# Tuning a minibinder against a Microbacterium transcriptional regulator

The target is a transcriptional regulator from an unclassified Microbacterium, possibly just one domain of it.

Target sequence: MSRAESTDPVARLNDTFAPSVAFGLMAVLNDGADLEVETLRRIFPGDADGLRDAIRRLEAQRFVVVDRRLLRATGGDWVRTTPKGRAAFAAHLAALREIAWADEG

Starting binder sequence: PSSREERAAEHFNGINDLLARMASSRFPLDPAARPSFNSMEDFIEYLERVVRELEEREEDPDGPPEVRIRLRALRRLLRALA

Modelled complex:
Amino acid sequence: MSRAESTDPVARLNDTFAPSVAFGLMAVLNDGADLEVETLRRIFPGDADGLRDAIRRLEAQRFVVVDRRLLRATGGDWVRTTPKGRAAFAAHLAALREIAWADEG
Amino acid sequence: PSSREERAAEHFNGINDLLARMASSRFPLDPAARPSFNSMEDFIEYLERVVRELEEREEDPDGPPEVRIRLRALRRLLRALA
């Protein structure tokens, strides 16, 4: 795979966002929300492992920050995007859009 | 048509799975039962349909608040991709 082909939109896709829940987290949090993990569980129900894995995946790339509270009355942890994450997701969406409309020509 | 086309398809299949998750009680999806699309216009039409379904559910004032969050996210996605 060539990193030098910046004009090819497939080459510009970020595989970090390929899993549905990782993509969905960025889509939901990119609205500017700082959301509690309990709220995210309601948005992505029935897949607690997938949600945990997606948060860890995004955190490892520094696309999100998880605020882990020492004392918890409810679900505890809060998640928000970083400027790096928002920029990466915007570039990913632009690449997807180019792929989506390439066959229209 | 292996790595390039397969990589693009993987990403759109992930978004398709996400749409099913956000539309209603289709979680978790069986990968073999996941919808596939013959064109990008079919994909956009599906996204539009999910948005419309969530709009109907948002009209319920006693409905769960996460519907509004899902709807805002998918409207933004539709604007970015359409």

Every structure here, and every gain, loss or tie in binding, is computed rather than measured.

## Mutant 1

Is predicted binding enhanced by the binder mutations p.Leu18Phe/p.Ser25His/p.Arg57Gln/p.Arg70Met? Yes, it is enhanced, and this mutant becomes the working design.

In helix 1, Phe18 keeps leucine's contacts with target Phe23, Gly24 and Phe44, reaches Ala27 and adds a backbone hydrogen bond to Ser20. Binder His25 newly meets target Ile43 and Pro45 and takes over Arg70's hydrogen bonds to the target backbone at Arg42 and Ile43. Met70 still lies against target Ile43, while Gln57 has no lasting contact. The two new rings plausibly cover this largely nonpolar surface better, though neither is tested alone.

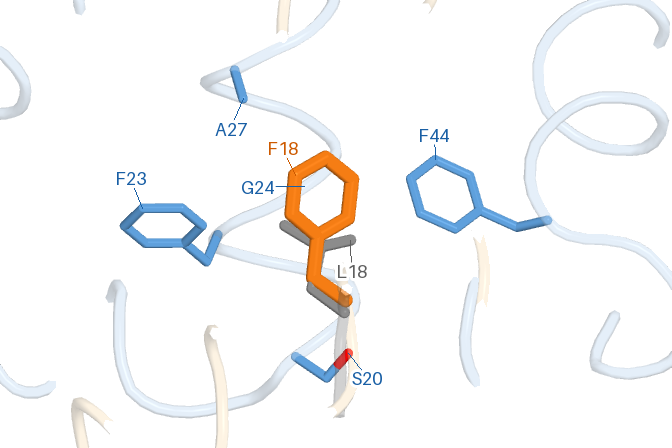
The p.Leu18Phe site, with the old side chain gray, the new one orange, and target Ser20, Phe23, Gly24, Ala27 and Phe44 blue. The close-ups each come from a single predicted structure, whose polar contacts are dashed; the description keeps to bonds found in a majority of the models.

## Mutant 2

Does p.His11Thr/p.Pro65Glu/p.Arg76His/p.Ala82Tyr outperform the working design in predicted binding? No, it underperforms badly and is dropped.

In helix 1, His11 hydrogen-bonds to target Asp15 and His92. The shorter threonine makes neither bond, a likely cost. Binder His76 shifts from target Asp31 to Asp30's position in name only if misread: its partner is Asn30. Binder Glu65 only grazes the target, and Tyr82's new contact with target Trp101 brings no rescue.

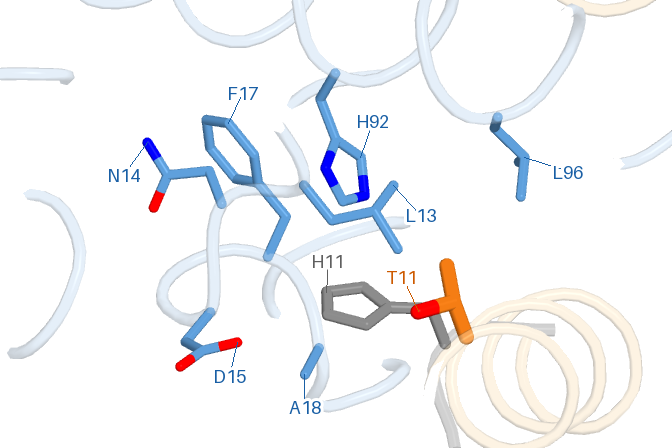
The p.His11Thr site with target Leu13, Asp15 and His92.

## Mutant 3

With p.Arg7Gln/p.Arg21Gly/p.Pro64Leu/p.Arg72Asn, would the binder be expected to hold on more firmly? No, less firmly, so the working design stays.

Binder Arg7, Arg21 and Arg72 form salt bridges with target Asp15, Asp47 and Asp31, respectively. Their neutral replacements cannot, which probably explains the decline. Position 64 has no lasting contact either way.

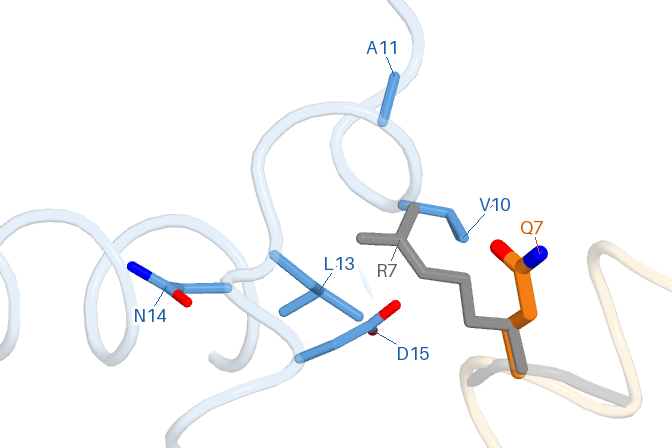
The p.Arg7Gln site with target Val10, Leu13 and Asp15.

## Mutant 4

Is p.Glu10Arg/p.Asp17Tyr/p.Leu77Glu/p.Leu81Met bad news for binding? Yes, predicted binding suffers greatly, and nothing is kept.

The complex cannot be modelled reliably, so the new contacts are unknown. One suspect is Glu77 in helix 3, which puts a charge where leucine rests against the nonpolar ring of target Phe23.

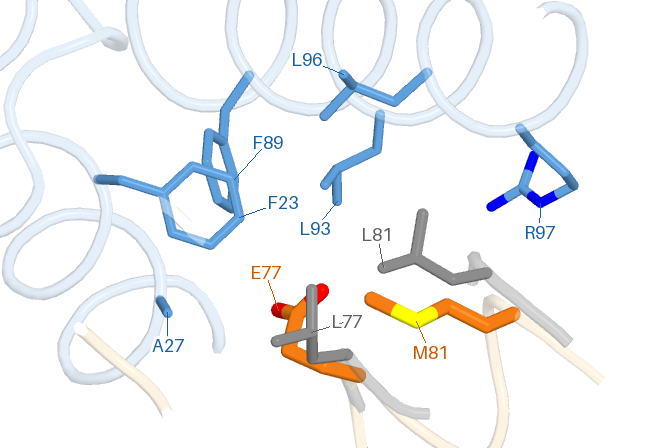
The p.Leu77Glu/p.Leu81Met sites with target Phe23, Leu93 and Arg97.

## Mutant 5

Consider p.Asp17Gly/p.Arg21Gln/p.Met40Phe/p.Arg76Asp. Does it raise, lower or preserve predicted binding? It roughly preserves it, and the working design stands.

Positions 17 and 21 give up hydrogen bonds to target Ser20, and the bridge to target Asp47 goes. Binder Asp76 leaves target Asp31. In helix 2, however, Phe40 extends beyond target Ala100 to Trp101 and Glu104. Either the losses matter little or the gains offset them.

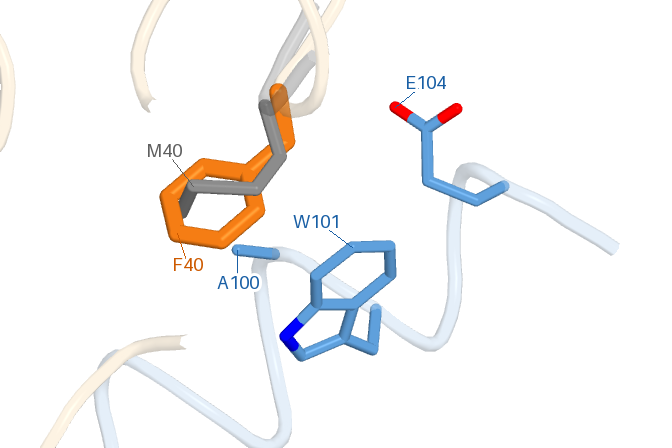
The p.Met40Phe site with target Ala100, Trp101 and Glu104.

## Mutant 6

Is modelled binding enhanced by p.Phe18Asp/p.Arg72Asn? No, it is diminished, and both mutations are discarded.

Asp18 hydrogen-bonds to the target backbone at Val21 and Gly24 but abandons Phe23, Ala27 and Phe44. Charge seems a poor substitute for a ring on this greasy patch, although Asn72 also forfeits the bridge to target Asp31.

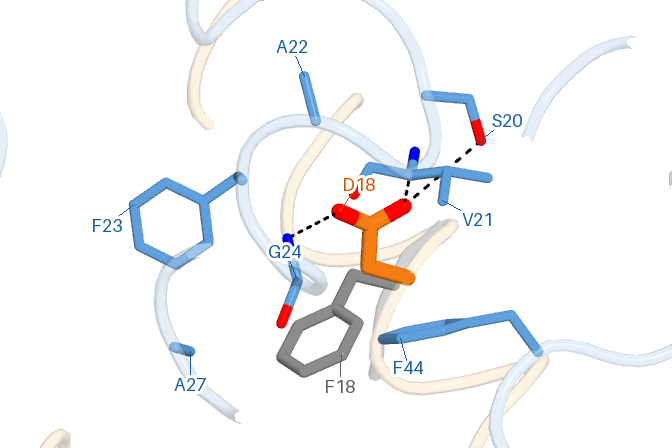
The p.Phe18Asp site with target Val21, Phe23, Gly24 and Phe44.

## Mutant 7

Does p.Phe12Lys/p.Ser39Gln/p.Met40Leu/p.Ala73Glu outperform the working design? No, its predicted binding falls far short.

Lys12 trades nonpolar contacts with target Leu96 and Ile99 for a salt bridge to Asp103. Binder Glu73 brings charge against target Val28 and loses Ala27. Both plausibly spoil hydrophobic packing. Binder Leu40 only skims the target, and position 39 stays marginal.

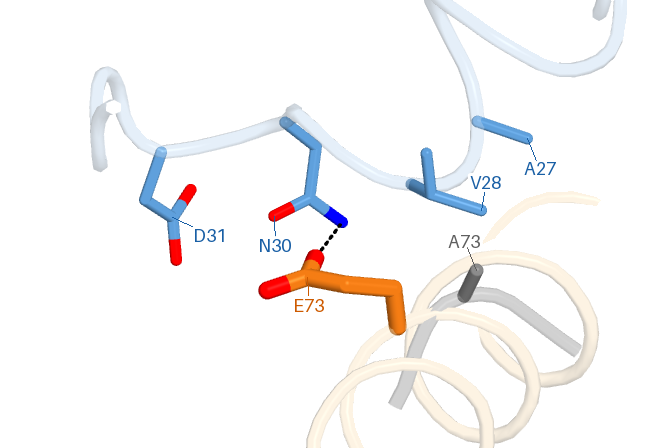
The p.Ala73Glu site with target Ala27 and Val28.

## Mutant 8

Would p.Ala8Met/p.Phe12Glu/p.Glu66Lys/p.Ile69Thr give a firmer predicted grip? No, a much looser one, so it is set aside.

Glu12 lets go of target Leu96 and Ile99, again suggesting that charge is unwelcome there. In helix 3, Lys66 replaces a salt bridge to target Arg42 with a like charge, and Thr69 loses target Ile43. Binder Met8 simply retains alanine's contact with target Ile99.

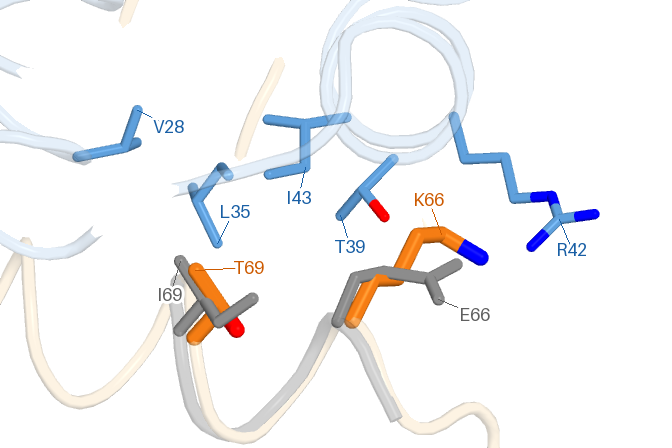
The p.Ile69Thr/p.Glu66Lys sites with target Leu35, Arg42 and Ile43.

## Mutant 9

Is p.Arg7Lys/p.Asp17Gly/p.Leu77Met/p.Leu81Ala bad news? Yes, computed binding drops steeply, and the mutant is rejected.

Lys7 keeps the bridge to target Asp15 but lacks arginine's hydrogen bonds to the target backbone at Val10 and Leu13. Binder Ala81 no longer nestles against target Arg97, making only a backbone bond. Either loss could matter. Binder Met77 still meets target Phe23, and Gly17 also appears in the neutral mutant 5.

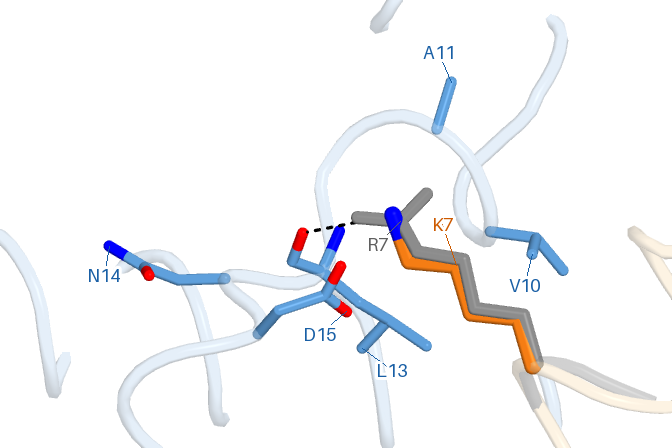
The p.Arg7Lys site with target Val10, Leu13 and Asp15.

## Mutant 10

Consider p.Phe18Tyr/p.Ser39Gly/p.Ile69Val/p.Ala80Val. Does predicted binding rise, fall or hold? It holds about level, and nothing is carried forward.

Tyr18 covers the same target patch as phenylalanine, Val69 retains target Leu35 and Ile43, and Val80 retains target Leu93. Binder Gly39 loses only a glancing contact. These substitutions apparently conserve the packing that matters.

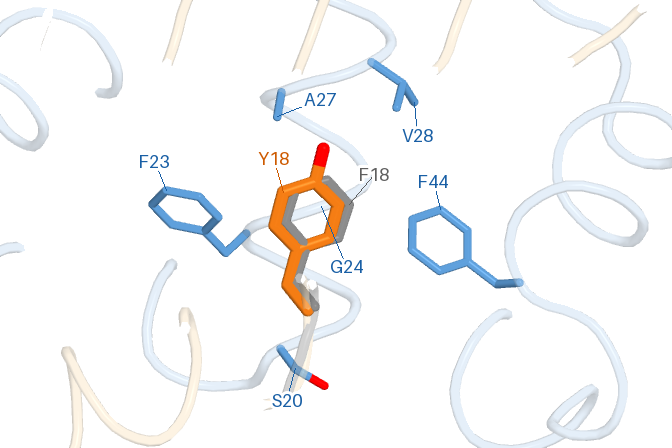
The p.Phe18Tyr site with target Phe23, Gly24, Ala27 and Phe44.

## Mutant 11

Is predicted binding enhanced by p.Glu41Asp/p.Arg72Lys? No, it is essentially unaltered, so the working design stays.

Both mutations conserve charge. Lys72 maintains the bridge to target Asp31, suggesting that either basic side chain serves. Binder Asp41 sits near the similarly charged target Glu104 without evident cost.

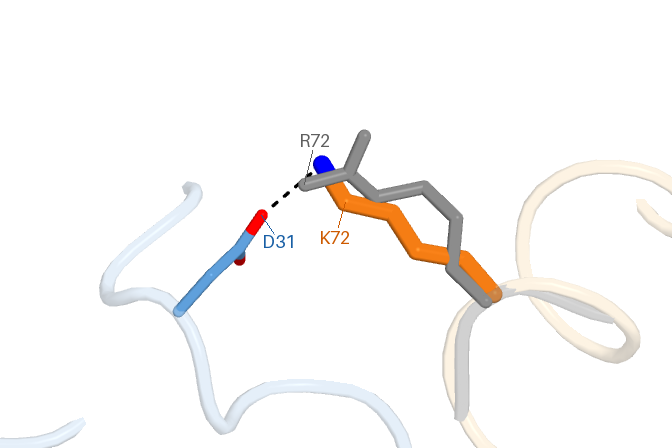
The p.Arg72Lys site with target Asp31.

## Mutant 12

Does p.Asp17Leu/p.Ser39Arg/p.Glu41Asp/p.Leu81Glu outperform the working design in modelled binding? No, it underperforms by a wide margin.

At the end of helix 3, Leu81 leans on target Arg97 and bonds through its backbone to Trp101. Glutamate scarcely reaches either, so nonpolar bulk seems more useful here than an opposite charge. Binder Leu17 also loses a hydrogen bond to target Ser20, while positions 39 and 41 remain peripheral.

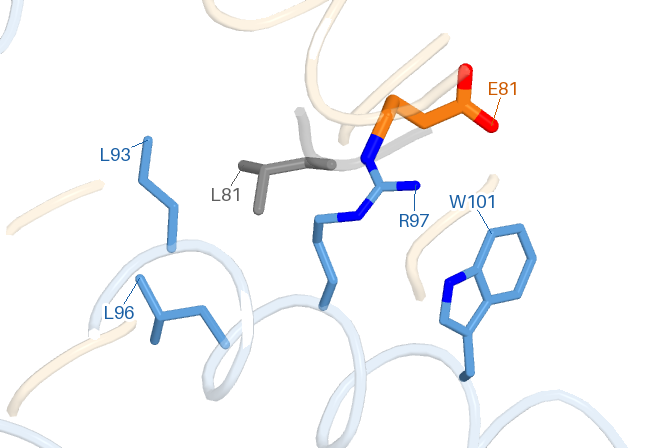
The p.Leu81Glu site with target Arg97 and Trp101.

## Mutant 13

With p.His11Lys/p.Asp17Glu/p.Phe18Ala/p.Ala73Val, would the binder hold on more firmly? No, it is predicted to hold far less firmly and is dropped.

No trustworthy arrangement of the complex emerges, so new contacts cannot explain this. Removing both His11's hydrogen-bonding ring and Phe18's broad nonpolar face may leave helix 1 poorly anchored.

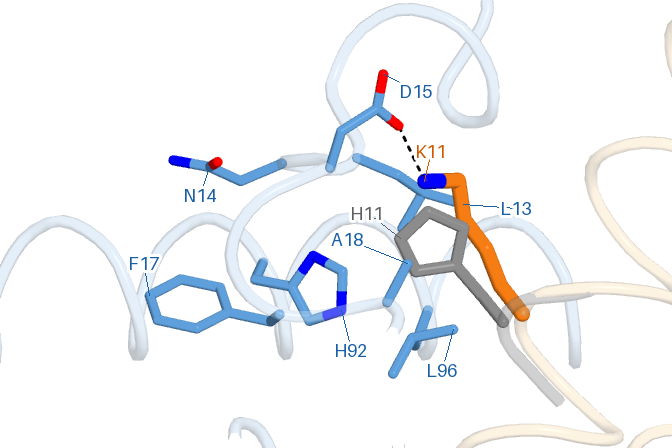
The p.His11Lys site with target Leu13, Asp15 and His92.

## Mutant 14

Is p.Phe18Leu/p.Leu81Ala bad news for binding? Yes, the predicted loss is large, and neither mutation is kept.

Returning to Leu18 surrenders target Ala27 and the backbone bond to Ser20, while binder Ala81 again stops resting against target Arg97. Binder Met22 also loses target Ile43 and Phe44. The smaller side chains probably leave both sites underfilled.

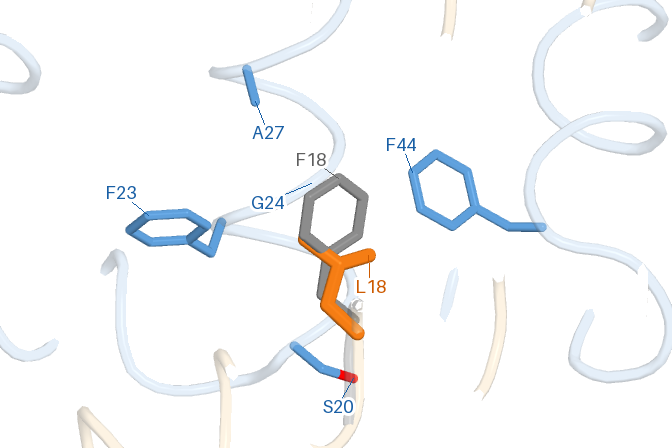
The p.Phe18Leu site with target Phe23, Ala27 and Phe44.

## Mutant 15

Consider p.Asp17Glu/p.Phe18Thr/p.Arg72Lys/p.Ala80Gly. Does it raise, lower or preserve predicted binding? It lowers it, leaving the working design in place.

Thr18 engages only target Ser20 and uncovers the nonpolar patch, probably a major cost. Binder Gly80 loses target Leu93, and Glu17 touches target Ser20 without hydrogen-bonding. Binder Lys72 keeps its salt bridge.

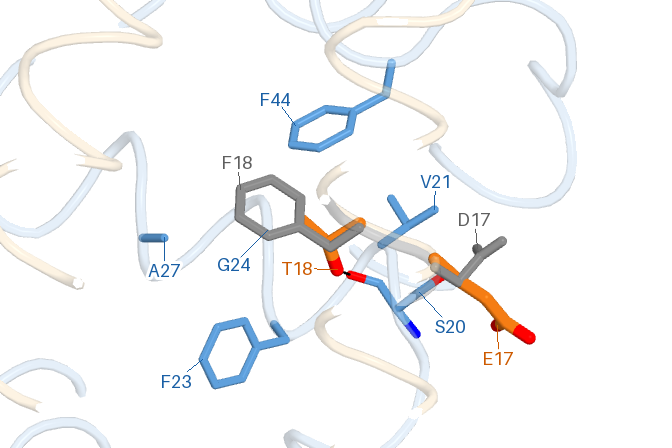
The p.Phe18Thr/p.Asp17Glu sites with target Ser20, Phe23 and Phe44.

## Mutant 16

Is predicted binding enhanced by p.Glu10Arg/p.Met40His? Yes, it is enhanced, and both mutations join the working design.

His40 keeps target Ala100, adds Trp101 and makes a backbone hydrogen bond to Glu104. Phe40 reaches the same residues in the neutral mutant 5, hinting that a ring fits here. Binder Arg10 only brushes target Asp15 and Ala18, but its positive charge may suit that aspartate. Either mutation could be responsible.

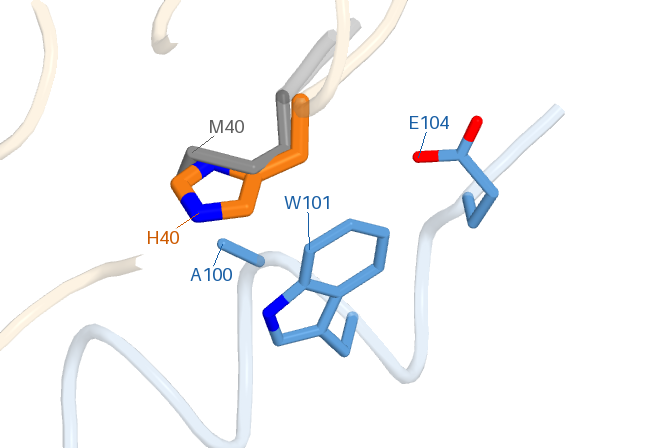
The p.Met40His site with target Ala100, Trp101 and Glu104.

## Mutant 17

Does p.Phe12Leu/p.Met22Phe/p.His25Leu/p.Arg76Glu outperform the updated working design? No, it underperforms in predicted binding.

Each position loses something. Leu12 merely grazes target Leu96, where phenylalanine spans Leu96, Ile99 and Ala100. Binder Phe22 loses target Phe44, Leu25 cannot hydrogen-bond to the backbone of target Ile43, and Glu76 leaves target Asp31, perhaps through repulsion.

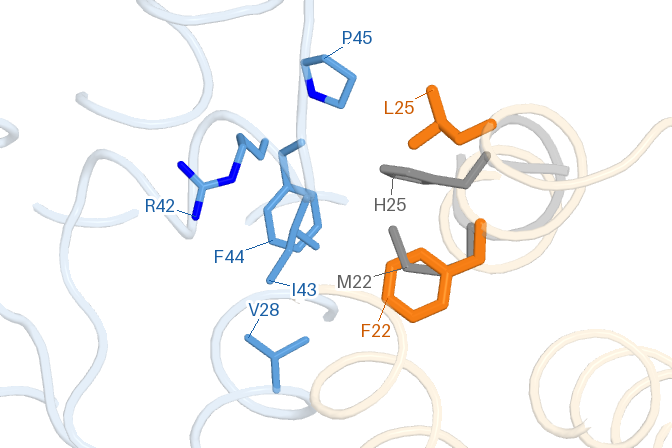
The p.His25Leu/p.Met22Phe sites with target Ile43, Phe44 and Pro45.

## Mutant 18

Would p.Asp17Asn/p.Glu66Gln/p.Ala73Val/p.Ala82Asp give a firmer predicted hold? No, a far weaker one, and it is discarded.

Neutral Gln66 loses the bridge to target Arg42, echoing mutant 8 and suggesting that the negative charge matters. Binder Asp82 loses a backbone bond to target Arg97, and Asn17 loosens from target Ser20. Binder Val73 keeps alanine's partners, so the contacts reveal no penalty there.

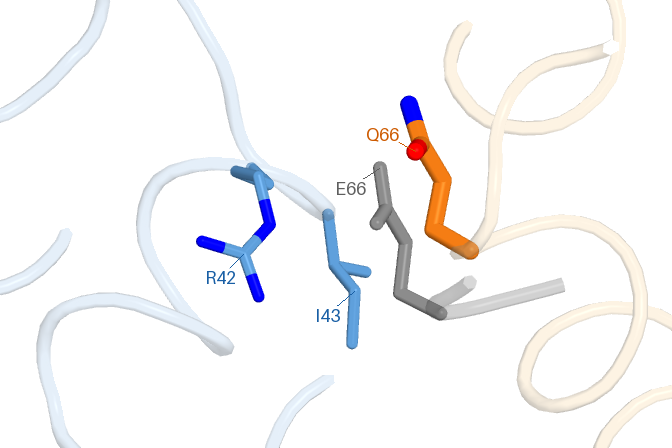
The p.Glu66Gln site with target Arg42 and Ile43.

## Mutant 19

Is p.Arg4Thr/p.Ala80Leu bad news? Yes, predicted binding suffers, and neither mutation is adopted.

Early in helix 1, Thr4 still touches target Val10 but cannot form arginine's bridge to Asp8. Binder Leu80 has only slight contact with target Leu93, so it may be too large for a site that accommodates alanine or valine.

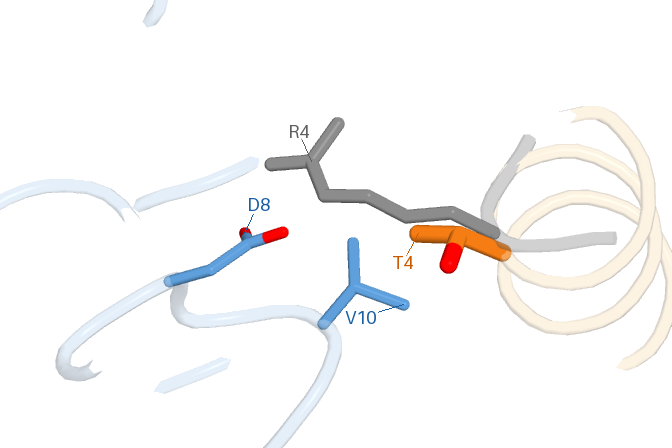
The p.Arg4Thr site with target Asp8 and Val10.

## What the target wants

The best design overall is mutant 16, which carries p.Glu10Arg/p.Leu18Phe/p.Ser25His/p.Met40His/p.Arg57Gln/p.Arg70Met. It is predicted to bind better than the start, with a confidently modelled interface.

Final binder sequence: PSSREERAARHFNGINDFLARMASHRFPLDPAARPSFNSHEDFIEYLERVVRELEEQEEDPDGPPEVRIMLRALRRLLRALA

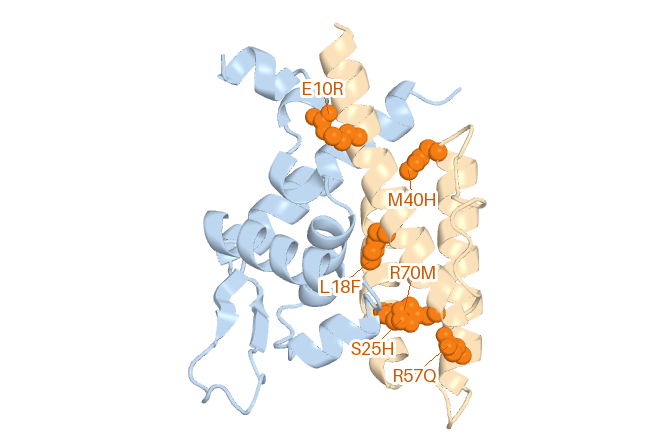
The final complex, with the target pale blue, the binder pale orange and side chains that differ from the start as orange spheres.

Because the mutations come in groups, preferences at single positions are inferences. The predictions favor a hydrophobic core: Phe or Tyr at binder position 18 against target Phe23, Ala27 and Phe44, Phe12 against target Leu96 and Ile99, and leucines at 77 and 81 along target Phe23, Leu93 and Arg97. Alanine suits position 73, and alanine or valine suits 80.

Around that core, they favor binder His11 and His25 for hydrogen bonds and His40 beside target Trp101. They also favor complementary charges: binder Arg4, Arg7 and a basic residue at 72 facing target Asp8, Asp15 and Asp31, and binder Glu66 facing target Arg42.

They disfavor charge at binder positions 12, 18, 73, 77 and 81, smaller side chains at 12, 18 and 81, replacing His11, and removing the negative charge at 66.